Q: How does a binder hold on to a patch of charged side chains, small polar groups and exposed loop backbone, all of which water already solvates well? That is the problem at this site on a Brevibacterium nucleoside deaminase.

The target: MTDSEGSRQVGAEEADADPTDADLNFLRQSIDLATESKNRGRHPFAATVVSADGTVITSAGNNSMPPEGDPTQHAELNAAAEAARKVPAEELSTATLYTSAEPCVMCTGAIYWTGIGRIVYSLSESRLLELTGDDPENPTFDLSCREVIARGQRDIEVLGPLLEDEAAAAHEGFWTRRTDVTQ

The starting minibinder, 69 residues long: QSEQERIDEAIEALLDKMEETGDDSEEMIELAASLWRAAKRKPLRRKARRILRRLIARRAARRARRQQQ

Backbone model:
Amino acid sequence: MTDSEGSRQVGAEEADADPTDADLNFLRQSIDLATESKNRGRHPFAATVVSADGTVITSAGNNSMPPEGDPTQHAELNAAAEAARKVPAEELSTATLYTSAEPCVMCTGAIYWTGIGRIVYSLSESRLLELTGDDPENPTFDLSCREVIARGQRDIEVLGPLLEDEAAAAHEGFWTRRTDVTQ
Amino acid sequence: QSEQERIDEAIEALLDKMEETGDDSEEMIELAASLWRAAKRKPLRRKARRILRRLIARRAARRARRQQQ
Repeated sequence: MTDSEGSRQVGAEEADADPTDADLNFLRQSIDLATESKNRGRHPFAATVVSADGTVITSAGNNSMPPEGDPTQHAELNAAAEAARKVPAEELSTATLYTSAEPCVMCTGAIYWTGIGRIVYSLSESRLLELTGDDPENPTFDLSCREVIARGQRDIEVLGPLLEDEAAAAHEGFWTRRTDVTQ
Repeated sequence: QSEQERIDEAIEALLDKMEETGDDSEEMIELAASLWRAAKRKPLRRKARRILRRLIARRAARRARRQQQ
């Protein structure tokens, strides 16, 4: 009849359920960088790409505001792009991108094209939406990175959300000050 | 069809054995990379990549301990 009883996500159980101590350490490094971006007046996002041997290949923050940047320069996109310029694609297949927030559709696509094989994220897109609301600087797609990846020919392992309260703290006070300065 | 299934089963059996032994020699890491390139199904490619990542990390940890001096 059907095989629904024996159906398991292949490989997902260990990957999705069990971050390592190193994963939490590098995720916290990305959260710290996000706080640093906030302290410089930028959107509080950051990403770090780490090789399988534990070497940090690169880190990036948000650079989405003119005149220095443009709306495509999200932390994850910038980190993935720089990592792809620094190391061969086969090394990226075993690398991990650690990010303070769940990557949006654009950033998920960038990660996909670089061949980075693993994403670990902290603040979920739904939790971020609660913090930003209808802010026109953050119009979300409401499309999870897992949904995007499921449609692709390459697989990317995803862990998250993790350490959400720590990541959310970087956003405290940021959006309130915007009504004082914007417009 | 069943030929590709037999190949995938052989890849998975080798990967399971590699994970059990944890042999992080250069030869085993190269074999895991070759199995990753050969695997066709996405779940099997994910498994191969995970094992390859873990062996590389294990080798790095072993080398770091020897460099403590």

A: It has to replace the displaced water with well-placed partners, here from its second and third helices. All structures and binding effects discussed are predictions, not measurements. Each variant is built from and compared with the incumbent, the best design so far. Residues belong to the binder unless marked as the target's.

Q: What comes of Lys42 to Ser, Arg53 to Lys and Ile56 to Tyr, all in helix 3?

A: This variant is expected to be a much weaker binder. In the incumbent, Lys42 hydrogen-bonds to the backbone of target Gly152, Arg53 pairs with target Glu157, and Ile56 rests against target Ala52 and Asp53. Serine is probably too short to stand in for lysine, but the variant has no reliable placement to confirm that.

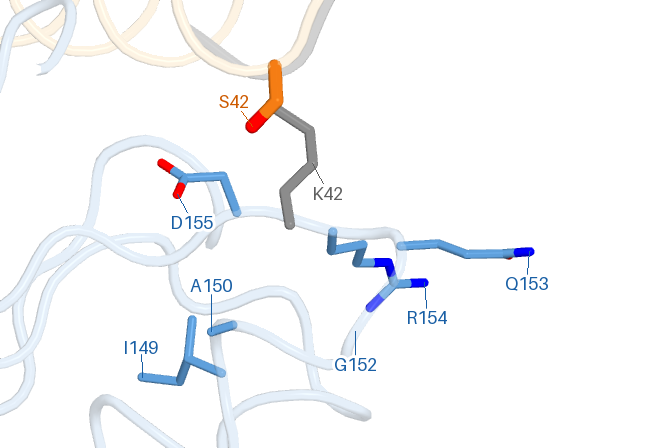
Lys42 to Ser, overlaid on the incumbent's pose near target Gly152, Gln153 and Asp155, with the old side chain gray, the new orange and target residues blue. These views use one predicted model apiece and draw its polar contacts as dashes; the text counts only contacts that most of the models share.

Q: What about Ser2 to Thr, Glu3 to Arg, Ala33 to Arg and Arg45 to Gln?

A: A stronger binder is expected, and it becomes the incumbent. In helix 3, Arg45 has no lasting contact, whereas Gln45 lies against target Asp155 and hydrogen-bonds to its backbone. Positions 2 and 3 make no steady contact, position 33 in helix 2 still only grazes target Glu90, and Arg53 loses its salt bridge. The glutamine amide plausibly explains the gain, though its effect is not isolated.

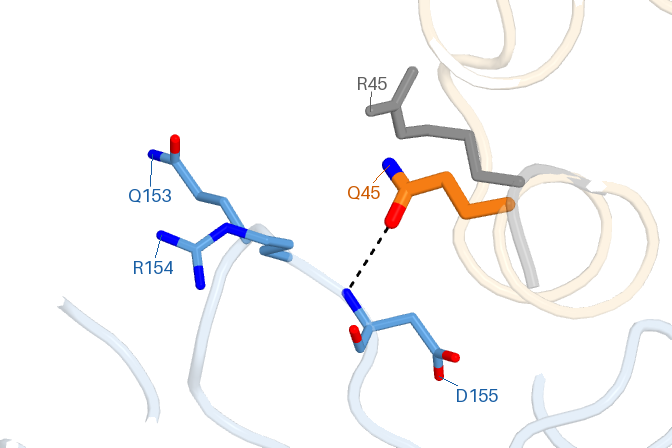
Arg45 to Gln beside target Gln153, Arg154 and Asp155.

Q: And Lys42 to Leu, Pro43 to Glu and Arg49 to Lys, in helix 3?

A: The expectation is a far weaker binder. Lys42 donates hydrogen bonds to the backbone of target Ile149, Ala150 and Gly152, where a helix ends. Leucine cannot, and loses contact. Lys49 keeps arginine's salt bridge to target Asp155 but not its backbone bond to target Gly117. Position 43 stays unengaged, and the binder shifts on the site.

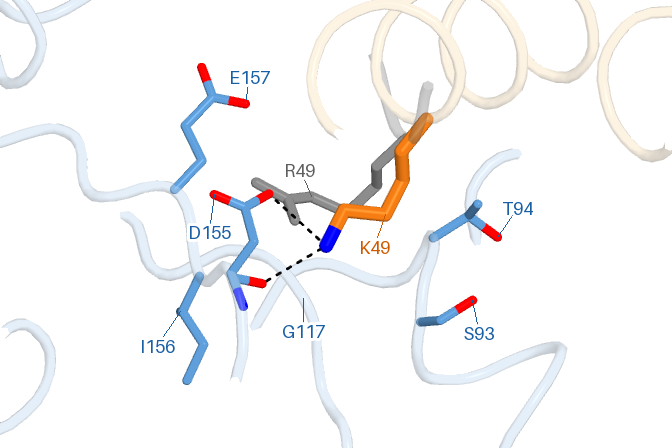
Arg49 to Lys among target Ser93, Gly117 and Asp155.

Q: How do Arg37 to Lys, Lys42 to His, Arg49 to Phe and Arg53 to Phe fare?

A: Together they are expected to make a much weaker binder, with no dependable pose. Arg37, in helix 2, normally pairs with target Glu90, and Arg49 with target Asp155. Phenylalanine offers neither charge nor hydrogen bonds, so it probably suits this polar surface poorly.

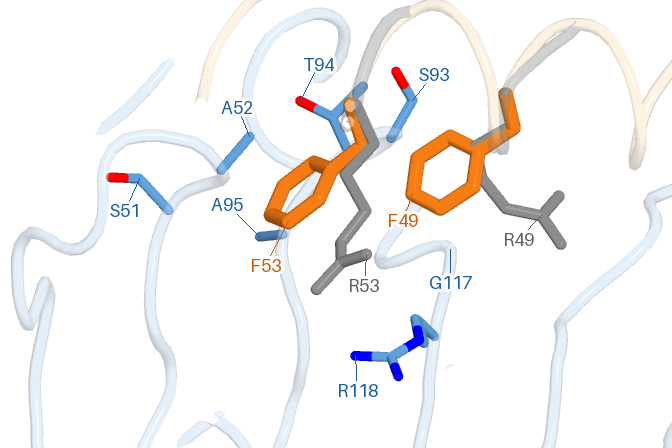
Arg49 to Phe and Arg53 to Phe, superimposed on the incumbent's pose near target Ser93, Thr94 and Arg118.

Q: Suppose the mutations are Arg41 to Pro, Pro43 to Glu, Leu52 to Gln and Arg53 to Glu?

A: That is expected to be a far weaker binder, and its placement is uncertain. Leu52 and Arg53 both lean on target Thr94 from helix 3. Arg53 also sits near the like charge of target Arg118, but any relief from reversing that charge fails to rescue this combination. Positions 41 and 43 have no steady contacts, though moving a proline might disturb the turn into helix 3.

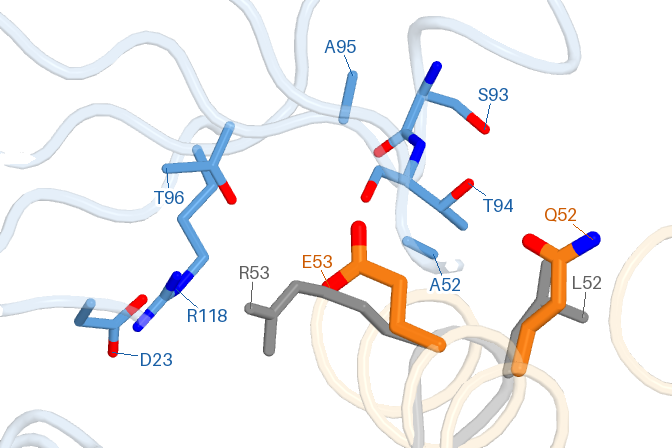
Arg53 to Glu and Leu52 to Gln, overlaid on the incumbent's pose by target Thr94, Thr96 and Arg118.

Q: What follows from Pro43 to Asn, Arg46 to Met and Ala57 to Val, along helix 3?

A: A much weaker binder is predicted. Arg46 forms salt bridges with target Glu14 and Asp155 and bonds to the backbone of target Ile156, while methionine merely touches that aspartate. Arg49 loses a backbone bond but gains a salt bridge to target Glu157. Neither that nor Val57's closer fit against target Ala52 seems to compensate.

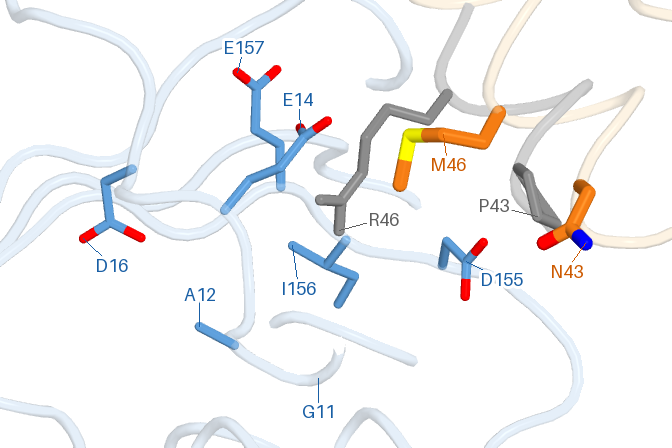
Arg46 to Met and Pro43 to Asn near target Glu14, Asp155 and Ile156.

Q: And Lys42 to His, Arg46 to Lys and Arg50 to Gln, in the same helix?

A: This too is expected to be a far weaker binder. His42 meets target Arg154 but lacks lysine's backbone bonds. Lys46 keeps the charge without the salt bridges, and Gln50 trades a salt bridge to target Glu157 for a hydrogen bond. Reach and geometry appear to matter alongside charge.

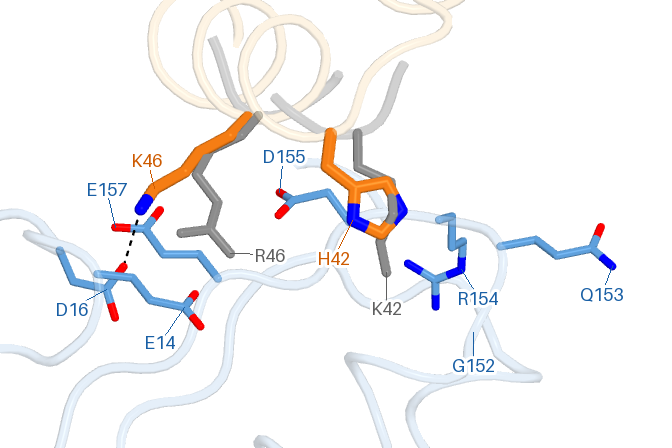
Lys42 to His and Arg46 to Lys with target Glu14, Gly152, Arg154 and Asp155.

Q: What do Gly22 to Glu, Ala38 to Glu and Leu52 to Ala do?

A: They are expected to give a stronger binder, which takes over as incumbent. Neither glutamate, in a loop and helix 2 respectively, steadily contacts the target, and Ala52 only brushes target Thr94. The gains appear elsewhere: Arg33 settles against target Glu90 and hydrogen-bonds to target Thr94, while Trp36's backbone bonds to target Arg154. Perhaps the smaller residue lets helix 2 approach, but no mutation can be credited alone.

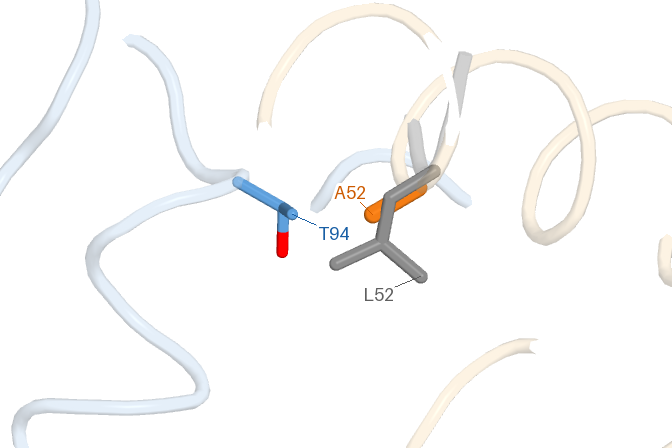
Leu52 to Ala next to target Thr94.

Q: How about Glu30 to Asp, Lys40 to Arg and Arg46 to Ile?

A: The variant is expected to be a weaker binder. Ile46 still touches target Asp155 but cannot form the salt bridge, the likeliest cost. Position 30 in helix 2 loses a faint contact with target Glu90, and loop position 40 stays marginal.

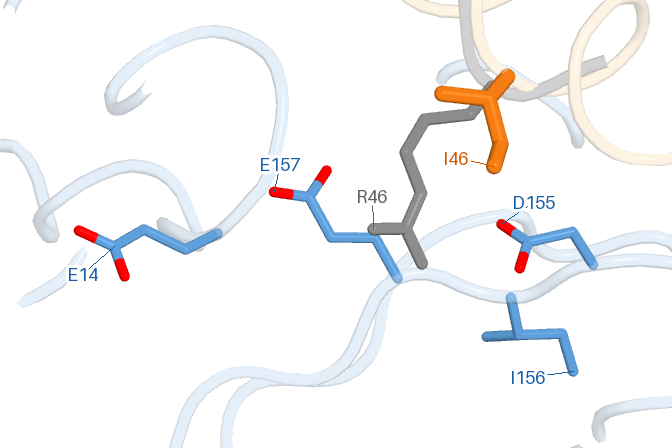
Arg46 to Ile near target Asp155 and Glu157.

Q: Where do Arg33 to Asn, Lys42 to Arg and Ala60 to Met lead?

A: To what is expected to be a much weaker binder, without a trustworthy pose. Arginine's broad head may not fit where lysine's compact ammonium meets the target's backbone carbonyls. However, shortening Arg33, or enlarging Ala60 where helix 3 meets target Asp53, could also be responsible.

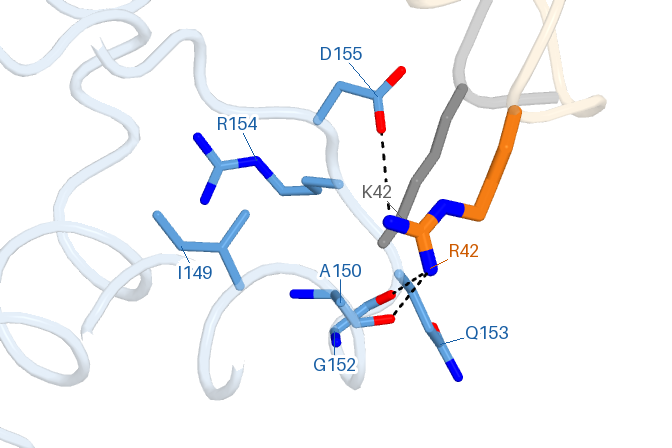
Lys42 to Arg by target Ile149, Ala150 and Gly152.

Q: And Glu30 to Arg, Arg37 to Met and Arg46 to Phe?

A: Here a weaker binder is expected. Met37 lies against target Glu90 and Phe46 against target Asp155 and Glu157, while Arg30 finds no partner. Nonpolar contact with these carboxylates seems a poor exchange for the arginines' salt bridges.

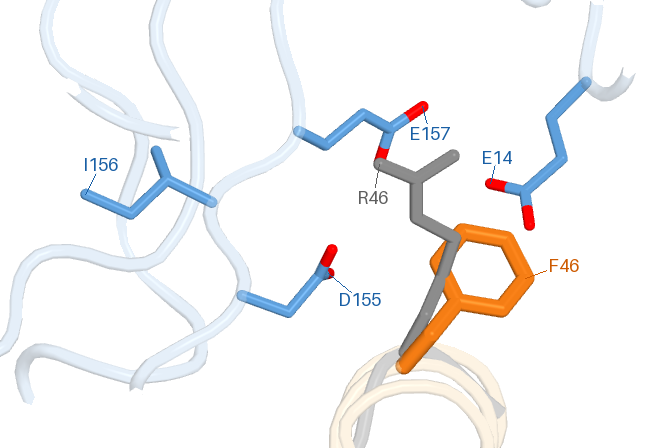
Arg46 to Phe alongside target Asp155 and Glu157.

Q: What happens with Arg33 to Tyr, Arg46 to Glu and Arg49 to Tyr?

A: The prediction is a far weaker binder that cannot be placed reliably. Glu46 would bring negative charge toward target Asp155. Tyrosine is unlikely to reproduce Arg49's network, which joins the backbone of target Gly117 and Asp155 with the carboxylates of target Asp155 and Glu157.

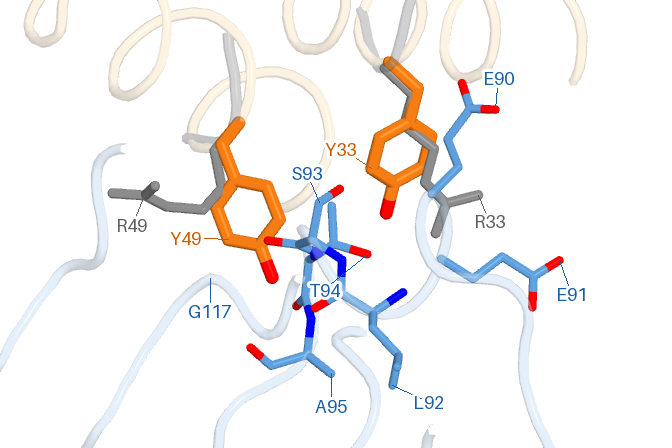
Arg49 to Tyr and Arg33 to Tyr, set onto the incumbent's pose near target Glu90, Ser93 and Gly117.

Q: What about Arg33 to Ala, Trp36 to Arg, Gln45 to Arg and Ala52 to Leu?

A: This set is expected to yield a much weaker binder. Trp36 in helix 2 spreads over target Glu90, Ser93 and Arg154, whereas arginine hardly reaches the serine. The other mutations restore starting residues, regaining leucine's contact with target Thr94 but removing the hydrogen bonds of Arg33 and Gln45. Lys42 also loses part of its backbone grip.

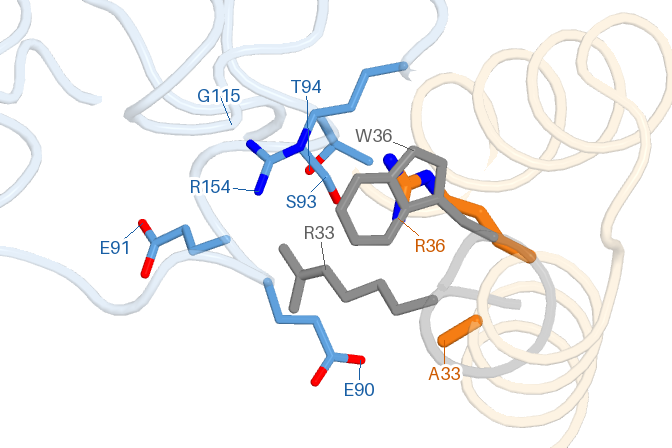
Trp36 to Arg and Arg33 to Ala facing target Glu90, Ser93, Thr94 and Arg154.

Q: And Trp36 to Thr, Arg49 to Tyr and Arg53 to Leu?

A: A far weaker binder is expected, with no settled pose. In this incumbent, Arg53 hydrogen-bonds to target Thr96 and the backbone of target Thr94, which leucine's side chain cannot do. Losing the tryptophan's broad ring and Arg49's network probably adds to the damage.

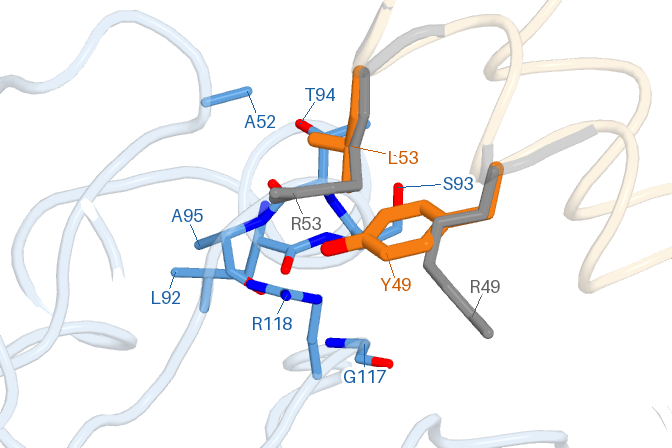
Arg49 to Tyr and Arg53 to Leu, overlaid on the incumbent's pose beside target Thr94, Gly117 and Arg118.

Q: How do Lys42 to Phe, Arg46 to Ala, Ala52 to Ser and Arg53 to Phe turn out?

A: They are expected to produce a much weaker binder. Its contacts are too uncertain to read, but the replacements cannot supply the hydrogen bonds of Lys42 and Arg53 or the salt bridge of Arg46.

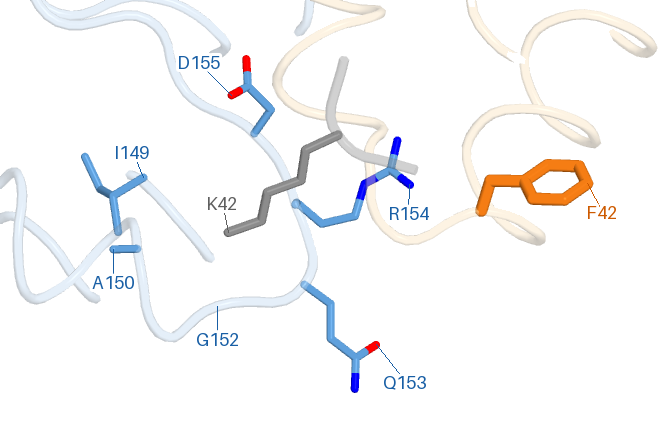
Lys42 to Phe, superimposed on the incumbent's pose near target Ile149, Ala150 and Gly152.

Q: What of Arg33 to Ala, Trp36 to Leu, Gln45 to Arg and Ile56 to Leu?

A: That variant is expected to be a far weaker binder. Leu36 only skims target Ser93 and Thr94, suggesting that hydrophobicity alone does not replace the ring. The hydrogen bonds of Arg33 and Gln45 disappear, and Leu56 keeps contact with target Ala52 and Thr94 but loses target Asp53.

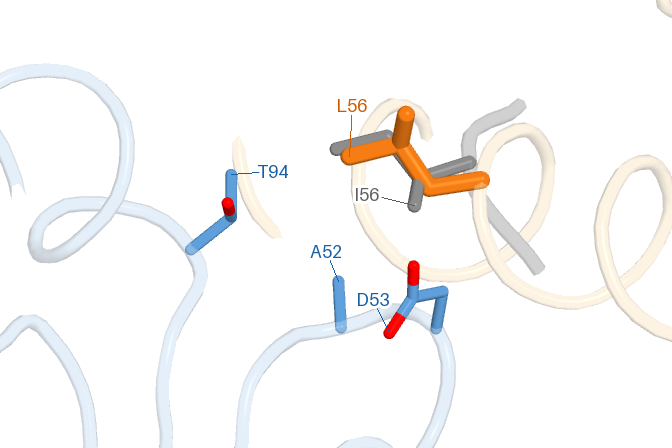
Ile56 to Leu with target Ala52, Asp53 and Thr94.

Q: Which design comes out best overall?

A: The one carrying Ser2 to Thr, Glu3 to Arg, Gly22 to Glu, Ala33 to Arg, Ala38 to Glu, Arg45 to Gln and Leu52 to Ala. It is expected to be a stronger binder than the start, and its interface is confidently modelled.

Its sequence: QTRQERIDEAIEALLDKMEETEDDSEEMIELARSLWREAKRKPLQRKARRIARRLIARRAARRARRQQQ

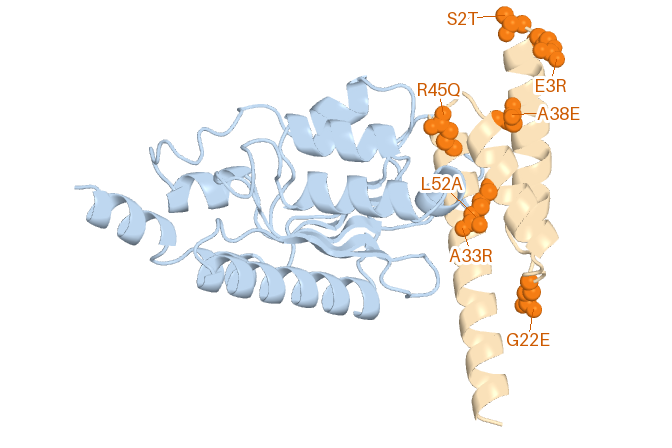
The whole final complex, with the target pale blue, the binder pale orange and side chains that differ from the start as orange spheres.

Q: So what does this target want from a binder?

A: Because the mutations come in groups, individual roles are inferred. The predictions favor hydrogen-bond donors aimed at exposed backbone: lysine at 42 for the target's helix end near Gly152, glutamine at 45 for target Gln153 and Asp155, and arginines at 49 and 53 for target Gly117 and Thr94 respectively. They favor arginine facing the acids too, at 33 and 37 near target Glu90, and at 46, 49 and 50 near target Asp155 and Glu157.

Around that polar network, they favor tryptophan at 36, isoleucine at 56 and small residues at 52 and 60. They disfavor replacing the interface's basic residues with nonpolar, aromatic or acidic ones, and even swaps between lysine and arginine appear only in variants predicted to bind more weakly.